# Changing a nanobody's interface with a DUF86 protein

The target is a DUF86 domain-containing protein from Candidatus Berkelbacteria: MKKNDVIFLEDIIEAVEKIEKFCRGFNSRKFYNNDLIQSAVIRQFEILGEAINHLSSEIKEKHSGINWARAVSFRNILIHGYKEIDYQIVWKTVKTDLPTLKSQVKQILTK

The binder is a 113-residue nanobody (VHH), starting as: DVQLVESGGGLVQPGGSLRLSCAASESDDDFYGMAWYRQGPGEQRELVAVILSRGTTFYADSVKGRFTISRDNAKNMVYLLMSNLRPEDTAVYYCNRLEDDPWGQGTQVTVSS

Predicted complex (target, then binder):
């Protein structure tokens, strides 16, 4: 496995873990009413997408069971629409997609 | 290529502790990750713990809460602190840069009363 890919895989794990930390103790209602946490989460999605873009095509092809295109697009899905972010989609992504992505990335590092 | 040397194994009673060491033969300016693996009698080698370049760690479920992987950058050493050892932890333990290196001799850990 290439050294740079390991570094970017760690970036992905850290971004997911930061989002989980920011959202600890929140429900969807608290999340919708907290601009500071929303902004922090959005920033981590940007970092996450950039890390995935830096992964080699070799590692993405080897692990094609992971939907890399969808993972890269989390930022675009979340902030599509110039005026407003759909925070319902952000919350759903945090609760349903990110734990799966974190588990999949850890499995890459264990093989 | 880096040569990795495992040490610190031995015979210990259940509930005891050991610290395994992984020494690299050369300075690792480009450290990206290290993992501990173990192989019991008649078993496949299995992952135990991982540490990455910025200190992210994760563990096999069977050792969570009992084992701690750490790195001393100044000494170019990676450690596995094993606590509350059980007979099921009996194995030869190996370190490796995420399976990128040839396997070393390993260090035997035996947990027996």
């Amino acid at each position: 496995m290439k050294k740079n890919d390991v570094i970017f895989l760690e970036d992905i794990i850290e971004a997911v873990e930061k989002i989980e930390k920011f959202c600890r103790g929140f429900n969807s209602r608290k999340f919708y009413n907290n601009d500071l946490i929303q902004s922090a989460v959005i920033r981590q999605f940007e970092i996450l997408g950039e890390a995935i873009n830096h992964l080699s095509s070799e590692i993405k092809e080897k692990h094609s069971g992971i939907n890399w295109a969808r993972a890269v697009s989390f930022r675009n899905i979340l902030i599509h629409g110039y005026k407003e972010i759909d925070y319902q989609i952000v919350w759903k992504t945090v609760k349903t997609d990110l734990p799966t992505l974190k588990s999949q990335v850890k499995q890459i590092l264990t093989k | 290529d880096v040569q990795l040397v495992e040490s610190g194994g031995g015979l210990v009673q259940p509930g005891g502790s050991l610290r395994l060491s992984c020494a690299a033969s050369e300075s690792d300016d480009d450290f990206y990750g290290m993992a501990w693996y173990r192989q019991g009698p008649g078993e496949q080698r299995e992952l135990v713990a991982v540490i990455l370049s910025r200190g992210t760690t994760f563990y096999a479920d069977s050792v969570k809460g009992r084992f701690t992987i750490s790195r001393d950058n100044a000494k170019n050493m990676v450690y596995l602190l094993m606590s509350n050892l059980r007979p099921e932890d009996t194995a030869v333990y190996y370190c490796n840069r995420l399976e990128d290196d040839p396997w070393g001799q390993g260090t035997q850990v035996t947990v027996s009363s």

Numbering is sequential along each chain, with no antibody scheme. All structures and binding outcomes here are computed, and none has been measured.

The site is mostly helical. It includes the target's N-terminal residues, an acidic stretch around its E10, and its C-terminal K106, L109 and T110.

At the start, binder CDR2 residues L52, S53, R54 and T56 surround target E10, with R54 also forming salt bridges to target D11 and E14. In CDR1, D30 pairs with target K3, while Y32 rests on target K3 and V6. CDR3 residue L98 also meets target V6. Binder F58 covers the C-terminal patch, where framework L47 touches target T110. This design is the first running best.

## Candidate 1: R54K+L98Y

Here is the call for R54K+L98Y: predicted binding is sharply down. Binder R54 normally pairs with target D11 and E14, and binder L98 lies against target V6. Lysine keeps the charge, while tyrosine brings bulk and a hydroxyl to a hydrophobic contact. The variant cannot be placed reliably, so there are no new contacts to separate those effects.

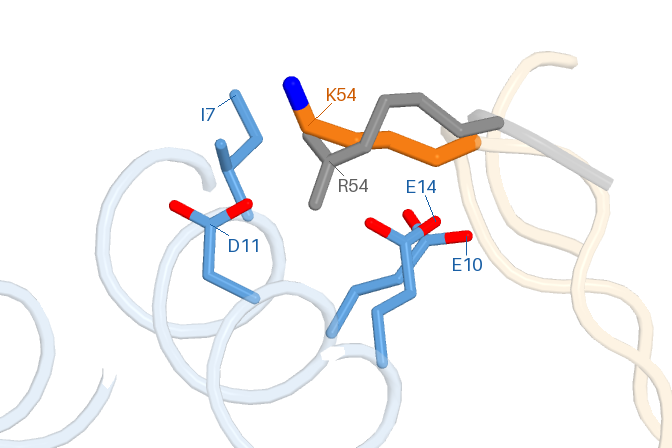
R54K laid onto the earlier pose near target E10, D11 and E14, with the old side chain gray, the new one orange and target residues blue. Dashes in these pictures mark polar contacts in a single prediction; the description keeps to bonds found in a majority of the models.

## Candidate 2: Y32V+R54K

Model output for Y32V+R54K: essentially unaltered binding to the target. Binder V32 still meets target K3 and V6 and adds I7, while binder K54 keeps arginine's salt bridges. Elsewhere, binder N96 and R97 gain hydrogen bonds to target K111, but R97 approaches the like-charged target K3 and binder F58 leaves target T110. Lysine can apparently serve at 54, which casts suspicion on L98Y in candidate 1. Neither change is kept.

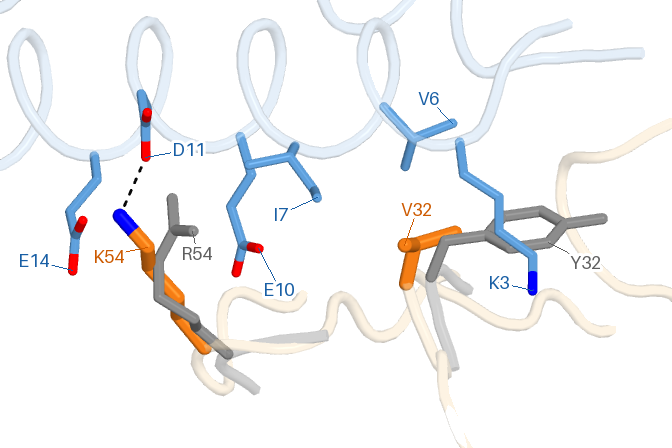
Y32V+R54K with target K3, V6, I7, E10, D11 and E14.

## Candidate 3: F58L+Y59N

Note on F58L+Y59N: predicted binding stays about where it was. Binder L58 covers target K106, L109 and T110 as phenylalanine does, suggesting that this patch does not require a ring. Binder N59 only grazes target T110, and binder L52 picks up target L109. The start remains the running best.

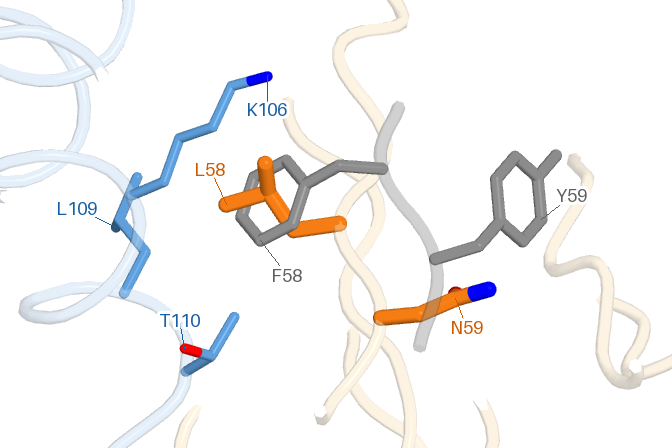
F58L+Y59N beside target K106, L109 and T110.

## Candidate 4: L52F+R54K

The call for L52F+R54K is that modelled binding is far down. Binder L52 sits against target E10 in the running best, but the variant has no dependable docking. Since candidate 2 tolerates K54, the likelier problem is a rigid phenyl ring crowding the space that leucine fills.

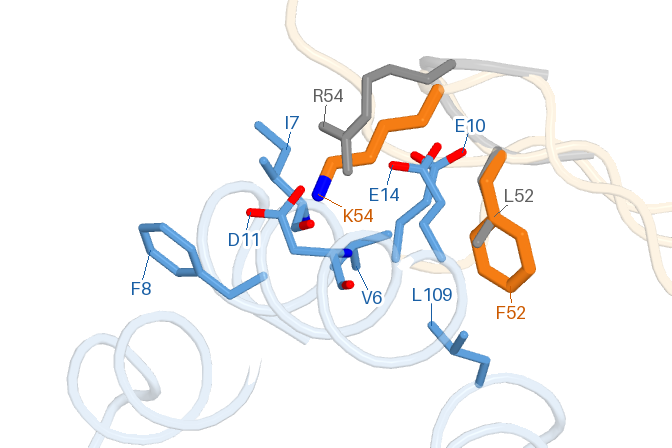
L52F+R54K overlaid on the earlier pose, with target V6, E10, D11, E14 and L109.

## Candidate 5: F58L+L98F

Model output for F58L+L98F: improved binding to the target. Binder L58 retains the C-terminal patch. Binder F98 keeps the packing on target V6 and adds a backbone-to-backbone hydrogen bond with target M1. The ring cannot make that bond itself, but may seat CDR3 where it can form. Candidate 3 hints that F58L contributes less, though neither change is tested alone. Both enter the running best.

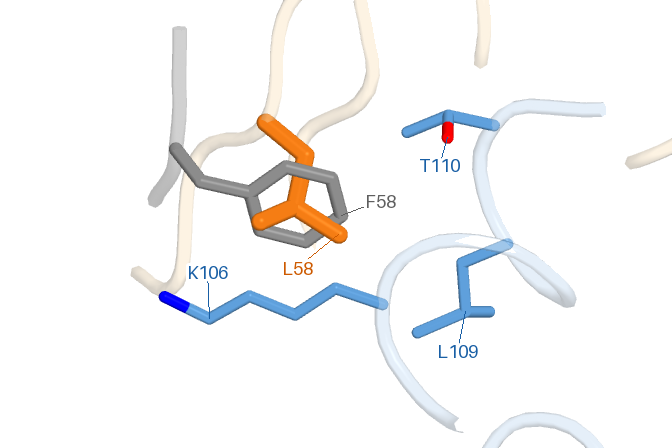
F58L against target K106, L109 and T110.

## Candidate 6: L58Y+F98Y

Note on L58Y+F98Y: predicted binding goes down steeply. The original binder side chains lie against target L109 and V6, respectively, and the variant yields no trustworthy complex. Both tyrosines bring hydroxyls to largely nonpolar contacts, where shedding water could be costly. The running best stands.

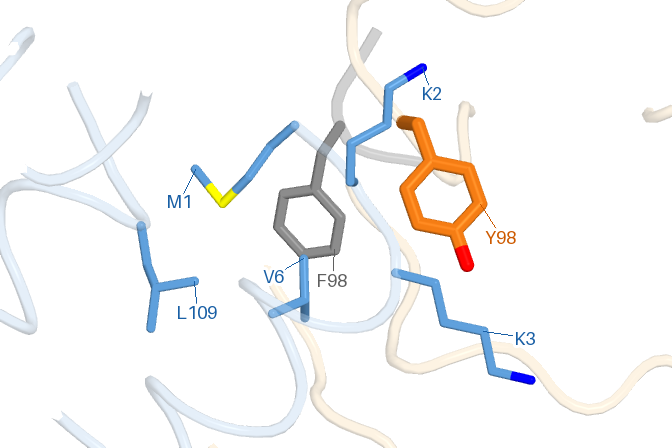
F98Y superposed on the earlier pose, near target M1, K3, V6 and L109.

## Candidate 7: D29T+L52R

Here is the call for D29T+L52R: expected binding is much lower. Binder D29 only brushes target K3, whereas binder L52 lies directly against target E10. Arginine might seem a natural partner for that glutamate, but its length and charge may fit poorly beside target V6 and L109. Without a reliable pose, that remains a guess.

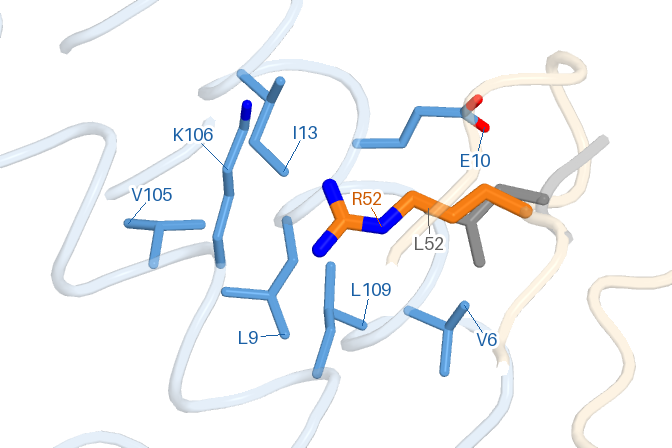
L52R laid onto the earlier pose among target V6, E10, I13 and L109.

## Candidate 8: Y32A+G55R

Model output for Y32A+G55R: impaired binding to the target. In the running best, binder Y32 reaches target K3, V6 and I7, and alanine keeps those neighbours. Binder R55, like the glycine, hardly engages target E10. Binder D28 even gains a salt bridge to target K3, and binder F98 reaches target L109. These contacts do not explain the decline, though less buried surface or lost glycine flexibility could.

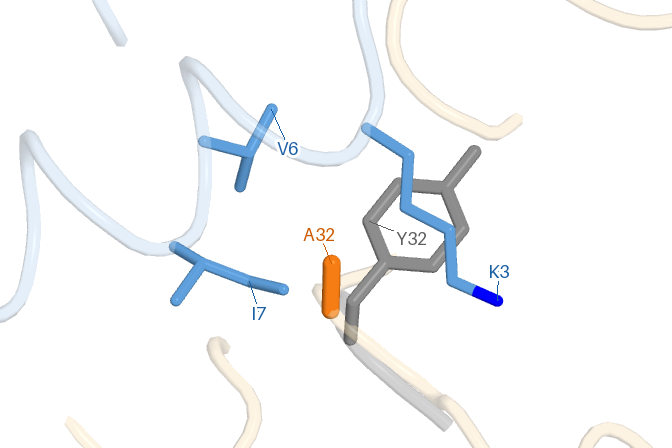
Y32A beside target K3, V6 and I7.

## Candidate 9: L58T+D100E

Note on L58T+D100E: computed binding falls a long way. Binder T58 still meets the C-terminal patch, but offers less hydrophobic surface than leucine. Binder E100 loses aspartate's faint contact with target M1 and K2. Although binder T56 gains target I13, binder F98 loses its hydrogen bond to target M1. Either end of the interface could account for the drop.

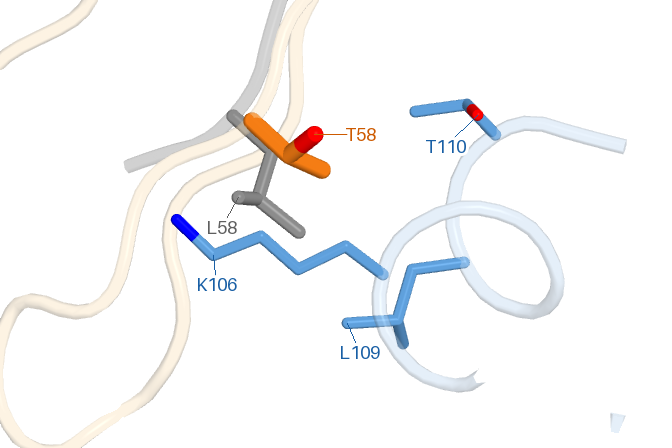
L58T with target K106, L109 and T110.

## Candidate 10: L58K+Y59N

The call for L58K+Y59N is that predicted binding is heavily down. No convincing bound arrangement emerges. Binder Y59 is peripheral and its replacement is tolerated in candidate 3, so suspicion falls on K58, which would put a positive charge beside target K106 and the hydrophobic L109.

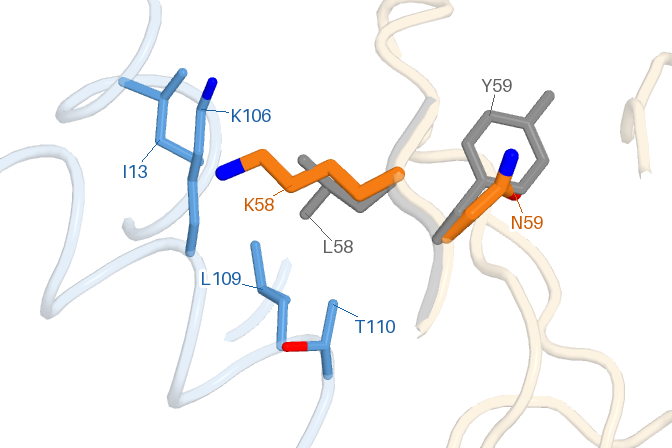
L58K+Y59N overlaid on the earlier pose, with target I13, K106, L109 and T110.

## Candidate 11: Y32K+F98L

Model output for Y32K+F98L: severely impaired binding to the target. The binder gives up both rings that cover target V6, and its placement becomes uncertain. Leucine at 98 supports a pose in the starting design, so that reversion seems an incomplete explanation. Repulsion between binder K32 and target K3 may contribute.

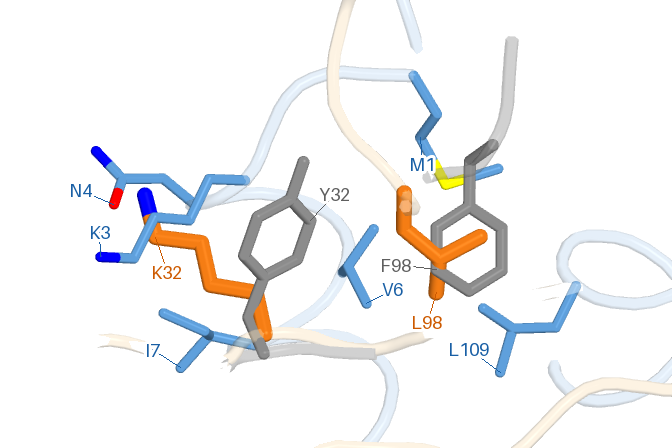
Y32K+F98L set onto the earlier pose near target M1, K3, V6 and I7.

## Candidate 12: Y32F+F98Y

Note on Y32F+F98Y: predicted binding goes far down. Binder Y98 keeps target V6 but loses the bond to target M1, instead packing against target L109 and hydrogen bonding to its backbone. Binder F32 loses target I7. In CDR2, T56 gains target I13, while S53 loses its backbone bond to target E10. The new hydroxyl may pull the binder into a poorer position, although Y32F could share the blame.

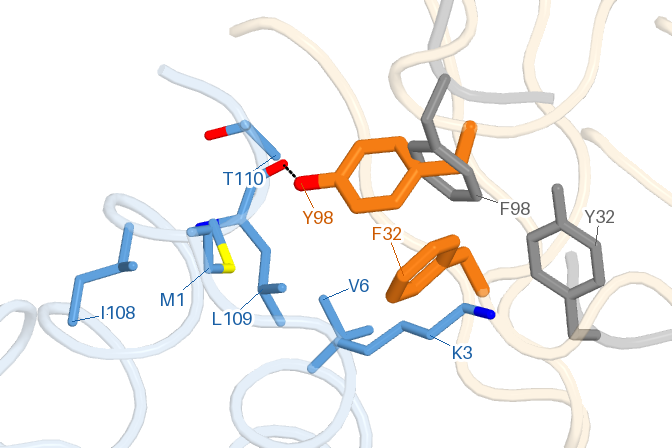
Y32F+F98Y with the old binder laid onto the new pose, near target M1, K3, V6 and L109.

## Candidate 13: R54K+T56H

Here is the call for R54K+T56H: predicted binding is up. Binder K54 keeps the salt bridges to target D11 and E14, though not the one arginine makes to target E10 in the running best. Binder H56 gives up threonine's backbone bond but still hydrogen bonds to target E10, adding a bond to target E17 and packing on I13 and E14. The imidazole's wider reach along the helix plausibly helps, but its effect is not isolated. Both changes join the running best.

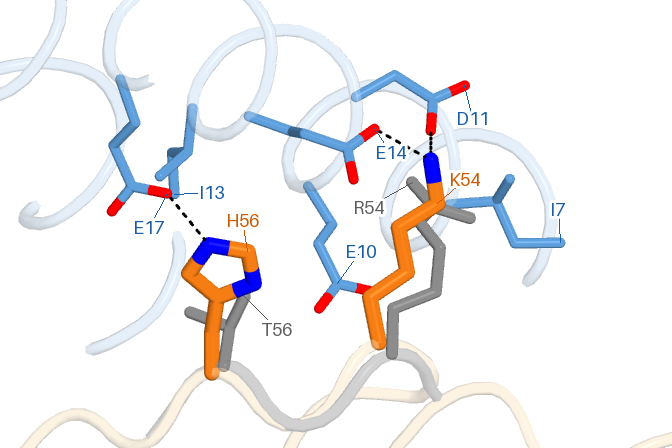
R54K+T56H facing target E10, D11, I13, E14 and E17.

## Candidate 14: Y32V+Y59N

Model output for Y32V+Y59N: greatly impaired binding to the target. Both positions keep their target neighbours, yet binder F98 loses its backbone bond to target M1. Each change appears earlier in a neutral pair, when the binder still has L98. Perhaps binder Y32 helps support F98, so tolerance in one background need not transfer to another.

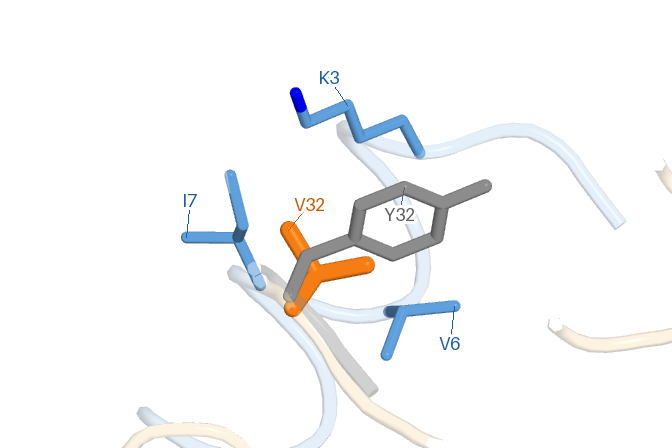
Y32V next to target K3, V6 and I7.

## Candidate 15: S53A+T57K

Note on S53A+T57K: modelled binding goes up. Binder A53 loses serine's side-chain hydrogen bond to target E10 but keeps the backbone one. Neither threonine nor lysine at binder position 57 makes lasting contact. The contacts leave this gain unexplained, although extra positive charge near an acidic helix might help. The pair is carried into the running best.

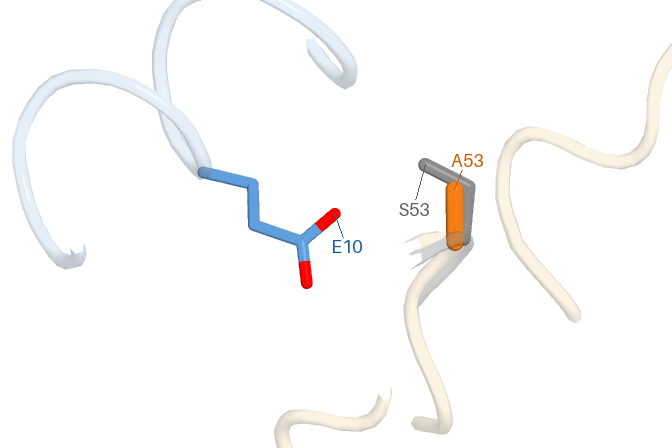
S53A beside target E10.

## Candidate 16: V50Y+L52Y

The call for V50Y+L52Y is that expected binding is steeply down. In the running best, binder L52 fits between target E10 and L109, with binder V50 just reaching the latter. The variant finds no credible pose. Overfilling by the tyrosines would be consistent with the phenylalanine and arginine results at 52.

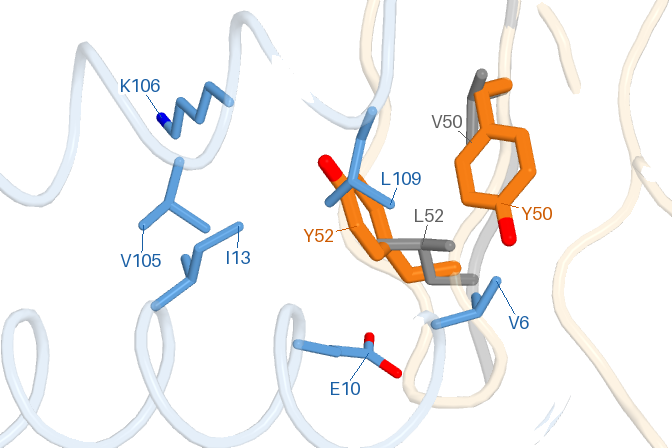
V50Y+L52Y superposed on the earlier pose, with target V6, E10, I13 and L109.

## Candidate 17: Y32F+L58G

Model output for Y32F+L58G: strongly impaired binding to the target. Glycine removes the binder side chain covering target K106, L109 and T110, while binder F32 lacks the hydroxyl of the tyrosine beside target K3, V6 and I7. Lost packing is a reasonable explanation, but the complex is too uncertain to confirm it. Neither change is kept.

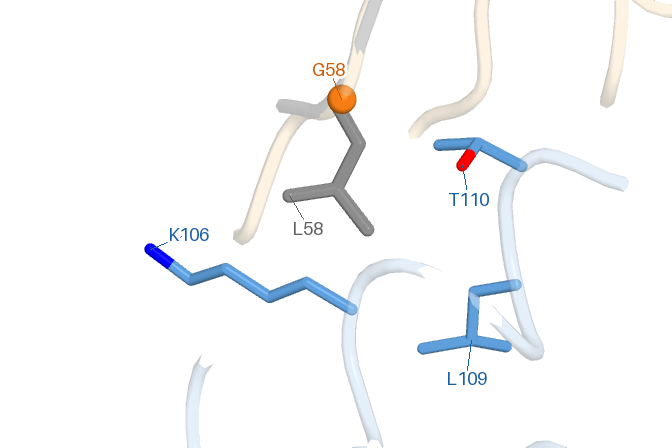
L58G laid onto the earlier pose beside target K106, L109 and T110.

## The overall best design

Candidate 15 is the overall best, carrying S53A+R54K+T56H+T57K+F58L+L98F. Its interface is confidently modelled, and its predicted binding is far better than the starting design's.

Its sequence is: DVQLVESGGGLVQPGGSLRLSCAASESDDDFYGMAWYRQGPGEQRELVAVILAKGHKLYADSVKGRFTISRDNAKNMVYLLMSNLRPEDTAVYYCNRFEDDPWGQGTQVTVSS

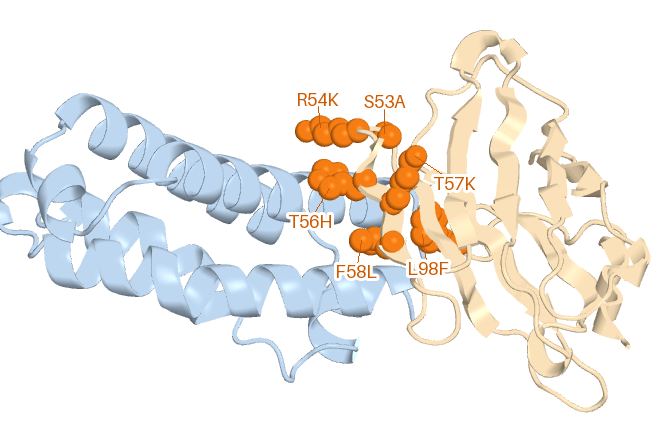
The whole final complex, with the target pale blue, the binder pale orange and side chains that differ from the start as orange spheres.

## What this target wants

Along the acidic helix, the predictions favor a CDR2 whose backbone at 53 and 54 hydrogen bonds to target E10. Alanine suffices at 53. A positive side chain at binder 54 pairs with target D11 and E14, and histidine at binder 56 extends the interface to target I13 and E17. Binder K57 accompanies a gain without making steady contact.

Beside that polar centre, they favor hydrophobic side chains of fitting size: binder L52 between target E10 and L109, and binder L58 across target K106, L109 and T110, with framework L47 alongside. At the target's N-terminus, they favor binder Y32 and F98 over target V6, with the backbone bond to target M1 intact.

The predictions argue against bulkier residues at binder 52, tyrosine at 98, polar residues or glycine at 58, and replacing Y32 once F98 is present. Because every change comes in a pair, these preferences are inferred from recurring patterns.